User: The target is a heavy-metal-associated protein from Halomicrobium: MSKFIIDVDGMVCRNCEEMVEEEIANQCCIETVAADAPADEVAVAGPVSAIESVVETIESLGYTVED

The starting nanobody, numbered sequentially like the target, is: QVQLVESGGGLVQAGGSLRLSCAASGATSSLVAMTWFRQAPGKEREFVAAVGLRSGDTTYLPSVKGRFTISRDNAKNTVYLQMSSLKPEDTAVYYCGGREKGRVYLLEEADYWGQGTQVTVSS

Predicted starting complex, target first:
Amino acid sequence: MSKFIIDVDGMVCRNCEEMVEEEIANQCCIETVAADAPADEVAVAGPVSAIESVVETIESLGYTVED
Amino acid sequence: QVQLVESGGGLVQAGGSLRLSCAASGATSSLVAMTWFRQAPGKEREFVAAVGLRSGDTTYLPSVKGRFTISRDNAKNTVYLQMSSLKPEDTAVYYCGGREKGRVYLLEEADYWGQGTQVTVSS
């Protein structure tokens, strides 16, 4: 298990953080997820192989994964 | 562009304590995390502890949790590793790493590395 941090633009409220956390937490093999809108970060504990699906989930919710 | 300089290493008896420092200079505003790694002779480099510079979140290697504490000062240019209850198996060269902003980053990776500081724990 690794911890990876995703740079996410567009989360501006608590509801945004909760939505992102819920959608990612529903994926297989994710241990923890914490969205931090002031930091523009989503921190995920899970397998490195999940990175692409996590990014796709964030983008499907309408947010931008930066740089 | 970012320079990292470790200090604080040395020889210490088992059960003792050391505090390592990592001073960052240069284009430090681009850093999003600072991390401590260590490498013992004949072993692979391993993650020890990290702190997110935007979030303040900390993460530890399970074998050091409760004994080591990573922290940073208010200036955000220096990160510390307080090591307590040291054991001979903690003997290693300790490296400071810095991570730049990117789409995704792993805490086990770094874009910038210090030269390392030797920590030797005698039995």

Model: All structures and binding effects here are computed, not measured.

User: The first candidate carries K101N, G102S and L107I in CDR3. Lys101 forms a salt bridge with target Asp7, Gly102 grazes target Asp7 and Glu66, and Leu107 pairs backbones with target Lys3. Is this predicted to be the better binder?

Model: Yes, predicted better, so it becomes the running best. Asn101 hydrogen-bonds to Asp7, Ser102 grazes it, and Ile107 keeps the pairing, though binder Tyr105 loses a hydrogen bond to target Glu41. Beta-branched isoleucine may suit this strand-like stretch.

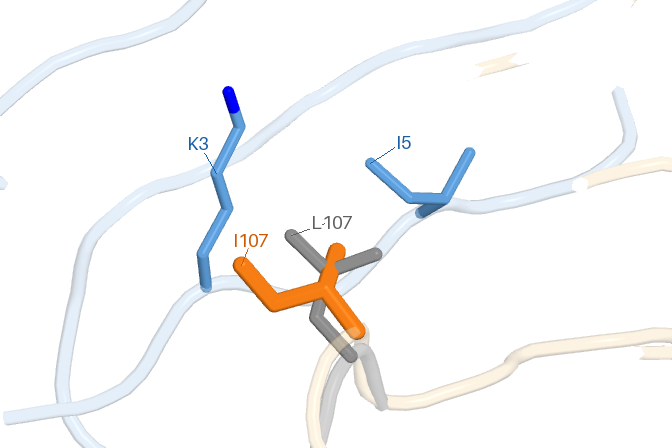
L107I beside target Lys3 and Ile5, with the old side chain gray, the new orange and target residues blue. The close-ups each come from a single predicted structure, whose polar contacts are dashed; the discussion ignores those that don't recur across predictions.

User: Binder Val32 brushes target Glu41, Tyr105 packs and pairs backbones with target Ile5, and Glu108 has no lasting contact. Do V32R, Y105W and E108D make a better or a worse binder?

Model: A far worse one, by prediction. No reliable bound arrangement emerges, so contacts cannot explain why.

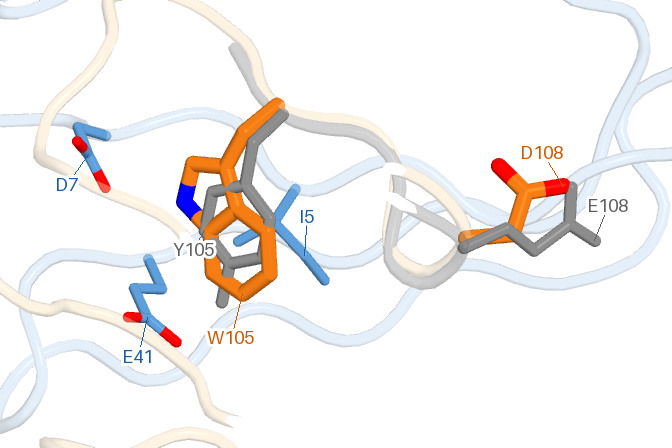
Y105W and E108D, with target Ile5, Asp7 and Glu41.

User: Binder Arg54 salt-bridges target Asp7 and hydrogen-bonds to target Ala39, while Tyr105 and Leu106 cover target Ile5 and Phe4. What do R54K, Y105M and L106A do to binding?

Model: They are predicted to weaken it greatly, leaving the nanobody's placement uncertain. Shrinking three contacting side chains may remove too much packing.

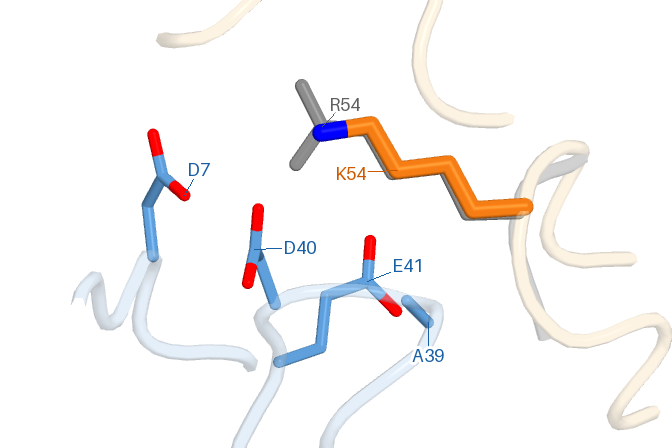
R54K laid onto the earlier pose, near target Asp7, Ala39 and Glu41.

User: T58N, Y105D and L106M replace those same two CDR3 residues, plus Thr58, which skims target Lys3. Would this bind weaker than the running best, or stronger?

Model: Much weaker, the prediction says, with no convincing complex. Aspartate plausibly fits poorly against hydrophobic Ile5 and near the target's acidic Glu41, though its effect isn't isolated.

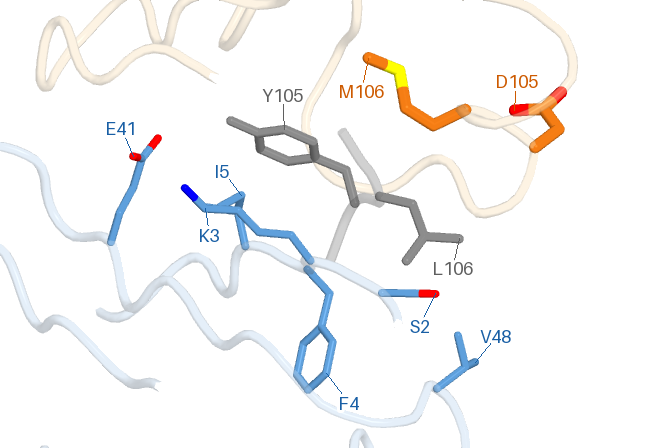
Y105D and L106M laid onto the earlier pose, near target Phe4, Ile5 and Glu41.

User: Binder Val32 only brushes target Glu41, and Arg99 and Glu108 lack stable contacts. Any binding penalty from V32R, R99K and E108D?

Model: None; it's a predicted bonus, and all three carry forward. Arg32 in CDR1 salt-bridges target Asp7 and Glu41, while binder Asn101 loses its hydrogen bond. Lys99 and Asp108 gain no contacts, so charge pairing by Arg32 is the likeliest explanation.

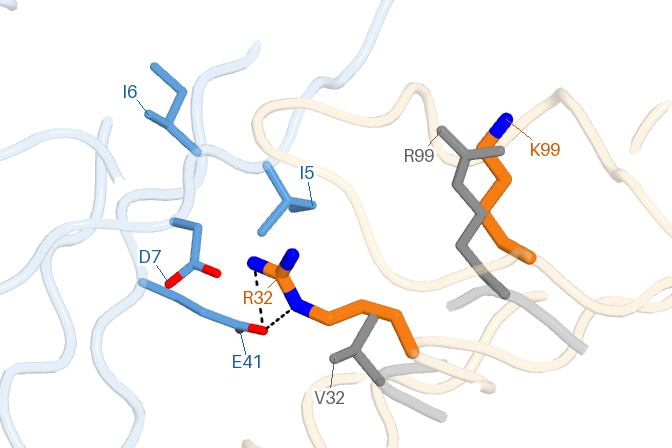
V32R and R99K, with target Asp7 and Glu41.

User: R32V, N101K and D108E replace that bridging arginine, Asn101 at the edge of target Asp7, and the unengaged Asp108. Is this candidate predicted to be better?

Model: No, predicted comparable, so the running best stays. Val32 gives up both bridges, Lys101 makes one with Asp7, and Glu108 grazes target Lys3. One positive charge may be substituting for another.

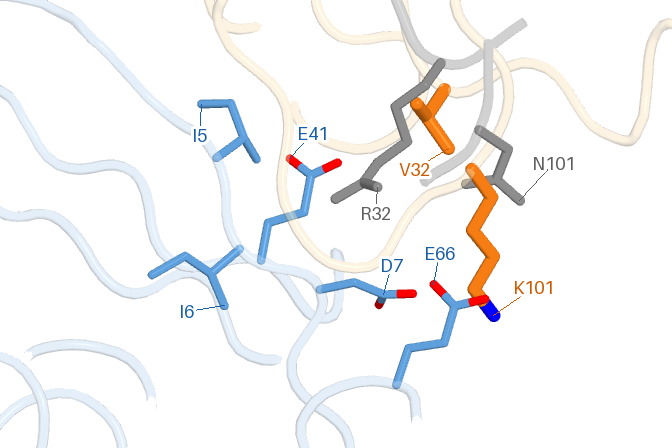
R32V and N101K near target Asp7 and Glu41.

User: Binder Ile107 pairs backbones with target Lys3 and rests against it and target Ile5. Does I107L alone make a better or a worse binder?

Model: A worse binder, as modelled. Leucine keeps those contacts, but binder Arg32 loses its salt bridges while Tyr105 regains its bond to target Glu41. Isoleucine's shape may position the nanobody more favorably.

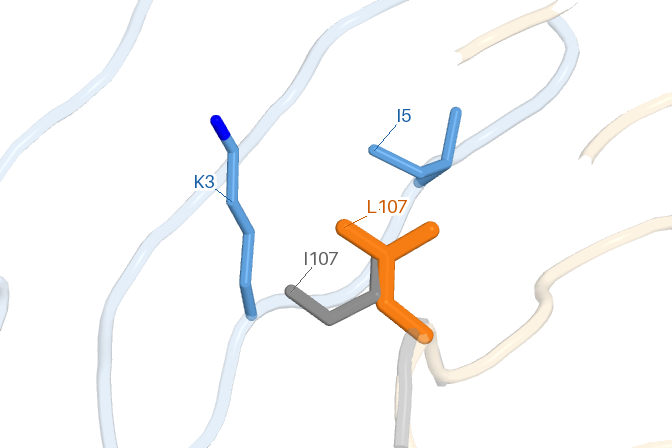
I107L beside target Lys3 and Ile5.

User: Gly52 in CDR2 makes no lasting contact. What does G52L do to binding?

Model: It strengthens predicted binding and joins the running best. Leu52 reaches target Ile5, binder Thr59 settles against target Lys3, and Asn101 bonds to target Asp7 again. Filling space beside a hydrophobic residue probably helps, even though Arg32's salt bridges disappear.

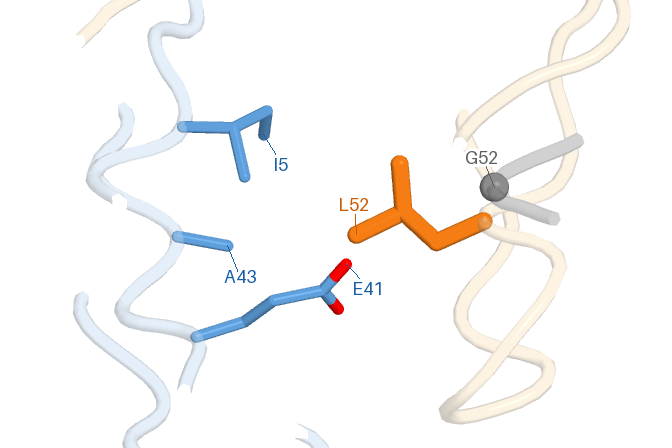
G52L near target Ile5, Glu41 and Ala43.

User: Binder Ser55 skims target Asp36, Ala39 and Glu41, and Thr58 skims target Lys3. Arg103 pairs backbones with target Asp7 and lies against target Glu66 and Asp67. Would the S55V, T58Y, R103N candidate bind weaker or stronger?

Model: Far weaker is the expectation. It finds no dependable binding position, and the three mutations' effects can't be separated.

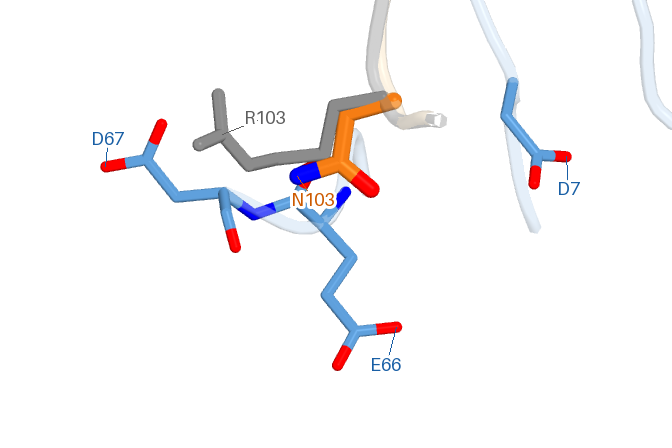
R103N beside target Asp7, Glu66 and Asp67.

User: Binder Ser102 grazes target Asp7, Val104 contacts target Phe4, Ile6 and Ile51, and Leu106 contacts target Phe4 and Val48. Any penalty from S102P, V104H and L106E?

Model: Yes, a large predicted penalty. Pro102 still grazes Asp7, but His104 and Glu106 both lose Phe4. Polar or charged side chains probably suit this hydrophobic patch poorly.

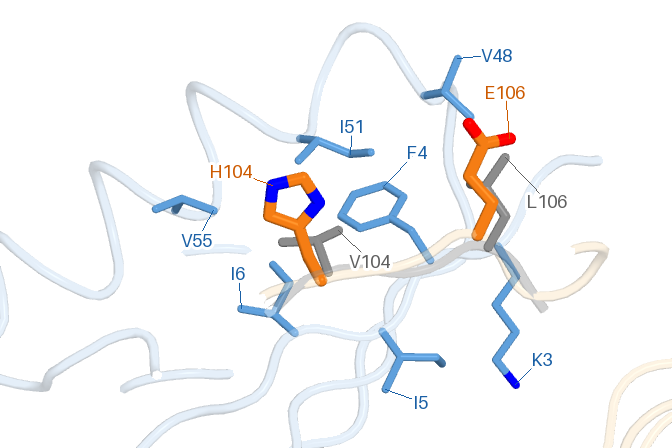
V104H and L106E near target Phe4, Ile6, Val48 and Ile51.

User: Binder Tyr105 packs and pairs backbones with target Ile5. Is Y105W alone predicted to be better?

Model: No, predicted comparable, and it isn't kept. Trp105 holds Ile5 the same way. Binder Arg32 regains its bridges and Ser55 bonds to target Glu41, but Asn101 loses its bond and Val104 leaves target Phe4, so the changes may cancel.

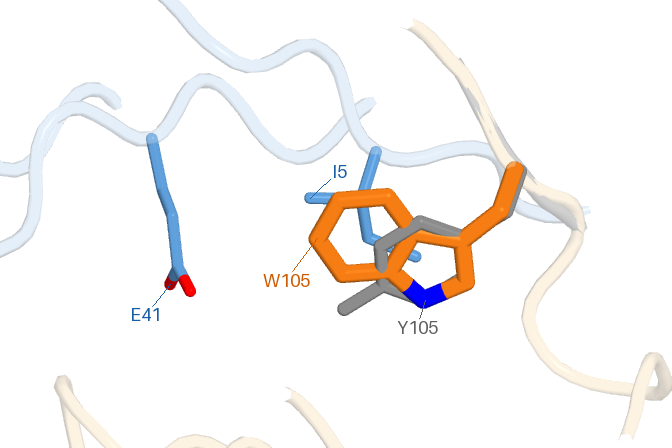
Y105W beside target Ile5 and Glu41.

User: Binder Arg54 holds target Ala39, Arg103 meets target Asp7, Glu66 and Asp67, and Ile107 meets target Lys3 and Ile5. Do R54F, R103T and I107Y make a better or a worse binder?

Model: A much worse one, computationally, without a trustworthy bound structure. The two new aromatic rings may fit badly, but no contacts are available to confirm that.

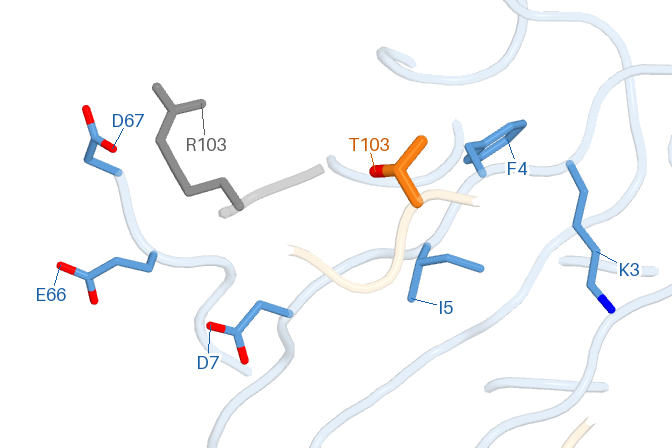
R103T laid onto the earlier pose, near target Asp7, Glu66 and Asp67.

User: Binder Leu106 sits against target Phe4 and Val48. What does L106I do?

Model: It sharply weakens predicted binding. Ile106 keeps Val48 but loses Phe4, and target Asp7 swaps binder Asn101 for Arg32. Hydrophobicity alone seems insufficient: leucine branches farther from the backbone, which may let it reach the ring.

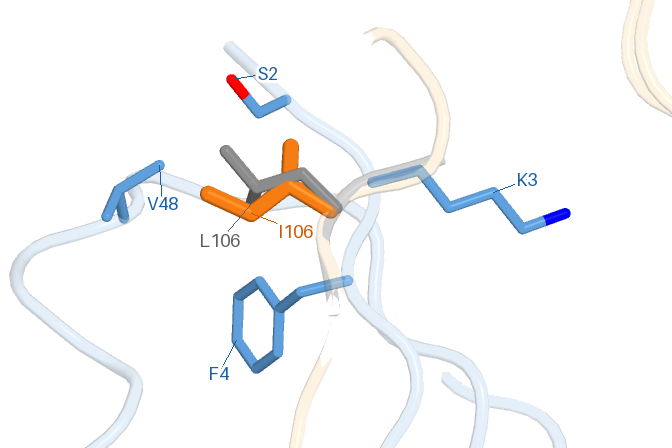
L106I near target Phe4 and Val48.

User: Binder Asp57 salt-bridges target Lys3, while Asn101 bonds to target Asp7 and Ser102 brushes it. Would D57S, N101K and S102G make binding weaker or stronger?

Model: Far weaker, as computed. All three new residues merely skim those partners, and binder Leu106 loses target Val48. Giving up two polar interactions with nothing in return is a likely cause.

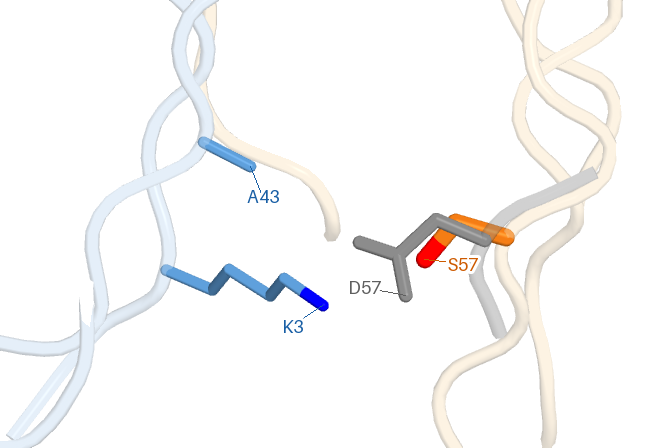
D57S near target Lys3 and Ala43.

User: Binder Arg32 now grazes target Glu41, Arg54 holds target Ala39, and Arg103 meets target Asp7, Glu66 and Asp67. Any penalty from R32K, R54K and R103Y?

Model: Yes, a heavy one is predicted. Lys32 salt-bridges Asp7, and Lys54 and Tyr103 preserve the old contacts. Binder Asn101 loses its bond and Val104 leaves target Phe4, but that hardly explains such a drop.

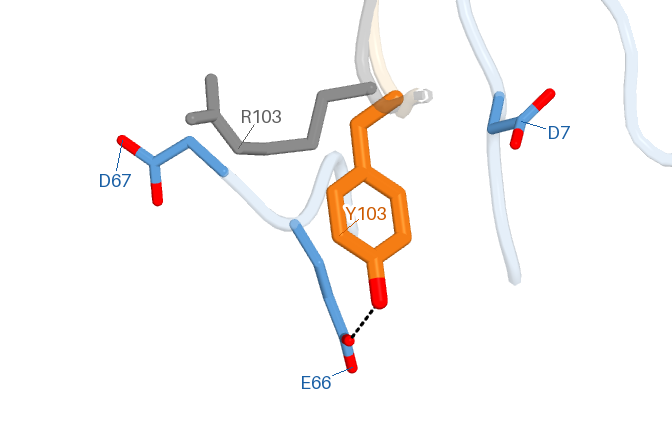
R103Y beside target Asp7, Glu66 and Asp67.

User: Binder Ala33 has no stable contact, Asp57 bridges to target Lys3, and Tyr105 covers target Ile5. Is the A33M, D57W, Y105W candidate predicted to be better?

Model: Yes, predicted better, making it the running best. Trp57 trades the salt bridge for packing against target Ile5 and Ala43, Trp105 keeps tyrosine's contacts, and Met33 makes none. Binder Arg32 regains both bridges, while Leu106 and Ile107 lose some packing. Trp57's broad hydrophobic face may drive the gain, though the mutations could act together.

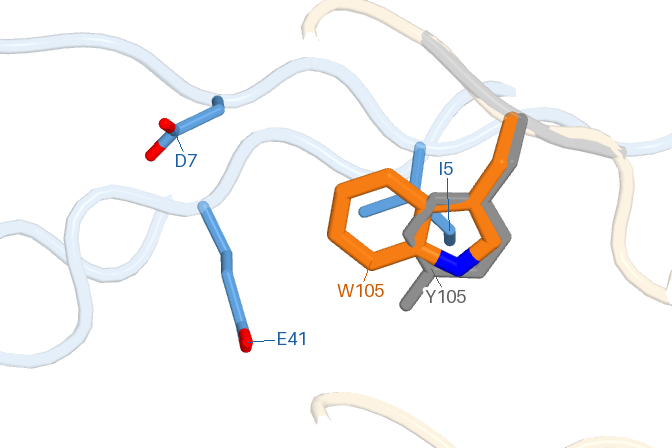
Y105W near target Ile5, Asp7 and Glu41.

User: Binder Arg103 pairs backbones with target Asp7 and leans on target Val65, Glu66 and Asp67. Does R103G make a better or a worse binder?

Model: A better binder, by prediction, and it is kept. Gly103 forms backbone hydrogen bonds with both Asp7 and Glu66. Binder Asn101 re-engages Asp7, although Val104 leaves target Phe4. Glycine's flexibility probably lets the backbone approach more closely.

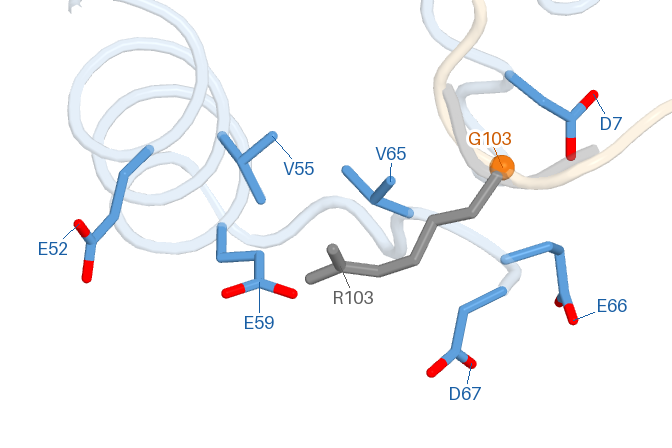
R103G near target Asp7, Val65, Glu66 and Asp67.

User: Which design is best overall?

Model: The one carrying V32R, A33M, G52L, D57W, R99K, K101N, G102S, R103G, Y105W, L107I and E108D, predicted to bind far better than the start through a confidently modelled interface: QVQLVESGGGLVQAGGSLRLSCAASGATSSLRMMTWFRQAPGKEREFVAAVLLRSGWTTYLPSVKGRFTISRDNAKNTVYLQMSSLKPEDTAVYYCGGKENSGVWLIDEADYWGQGTQVTVSS

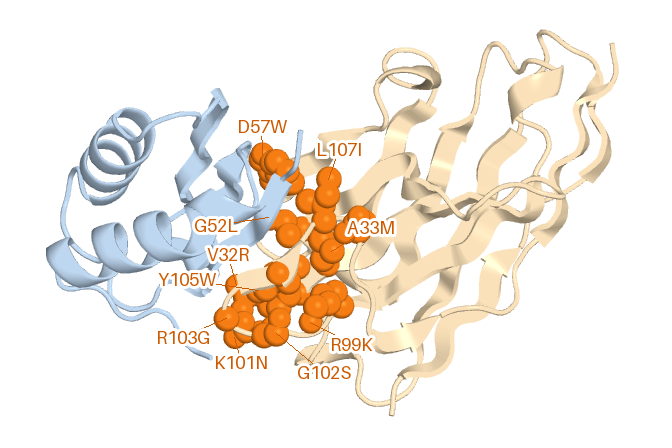
The final complex, target pale blue and binder pale orange, with side chains that differ from the start as orange spheres.

User: What does this target want from a binder?

Model: The predictions favor a CDR3 that runs along the target's strand, with binder positions 103, 105 and 107 pairing backbones with target Asp7, Ile5 and Lys3. They prefer glycine at 103, tyrosine or tryptophan at 105, and isoleucine over leucine at 107. Between these, Val104 covers target Ile6 and Ile51, and Leu106 covers target Phe4.

They also favor hydrophobic CDR2 side chains, Leu52 and Trp57, around target Ile5. Positive or hydrogen-bonding groups suit the acidic patch, with binder Arg32, Arg54 and Asn101 facing target Asp7, Asp40 and Glu41.

They disfavor isoleucine at binder position 106. Less certainly, because those mutations came in groups, they argue against polar replacements for Val104, acidic residues at 105 or 106, replacing Arg54, and dropping polar contacts without adding packing.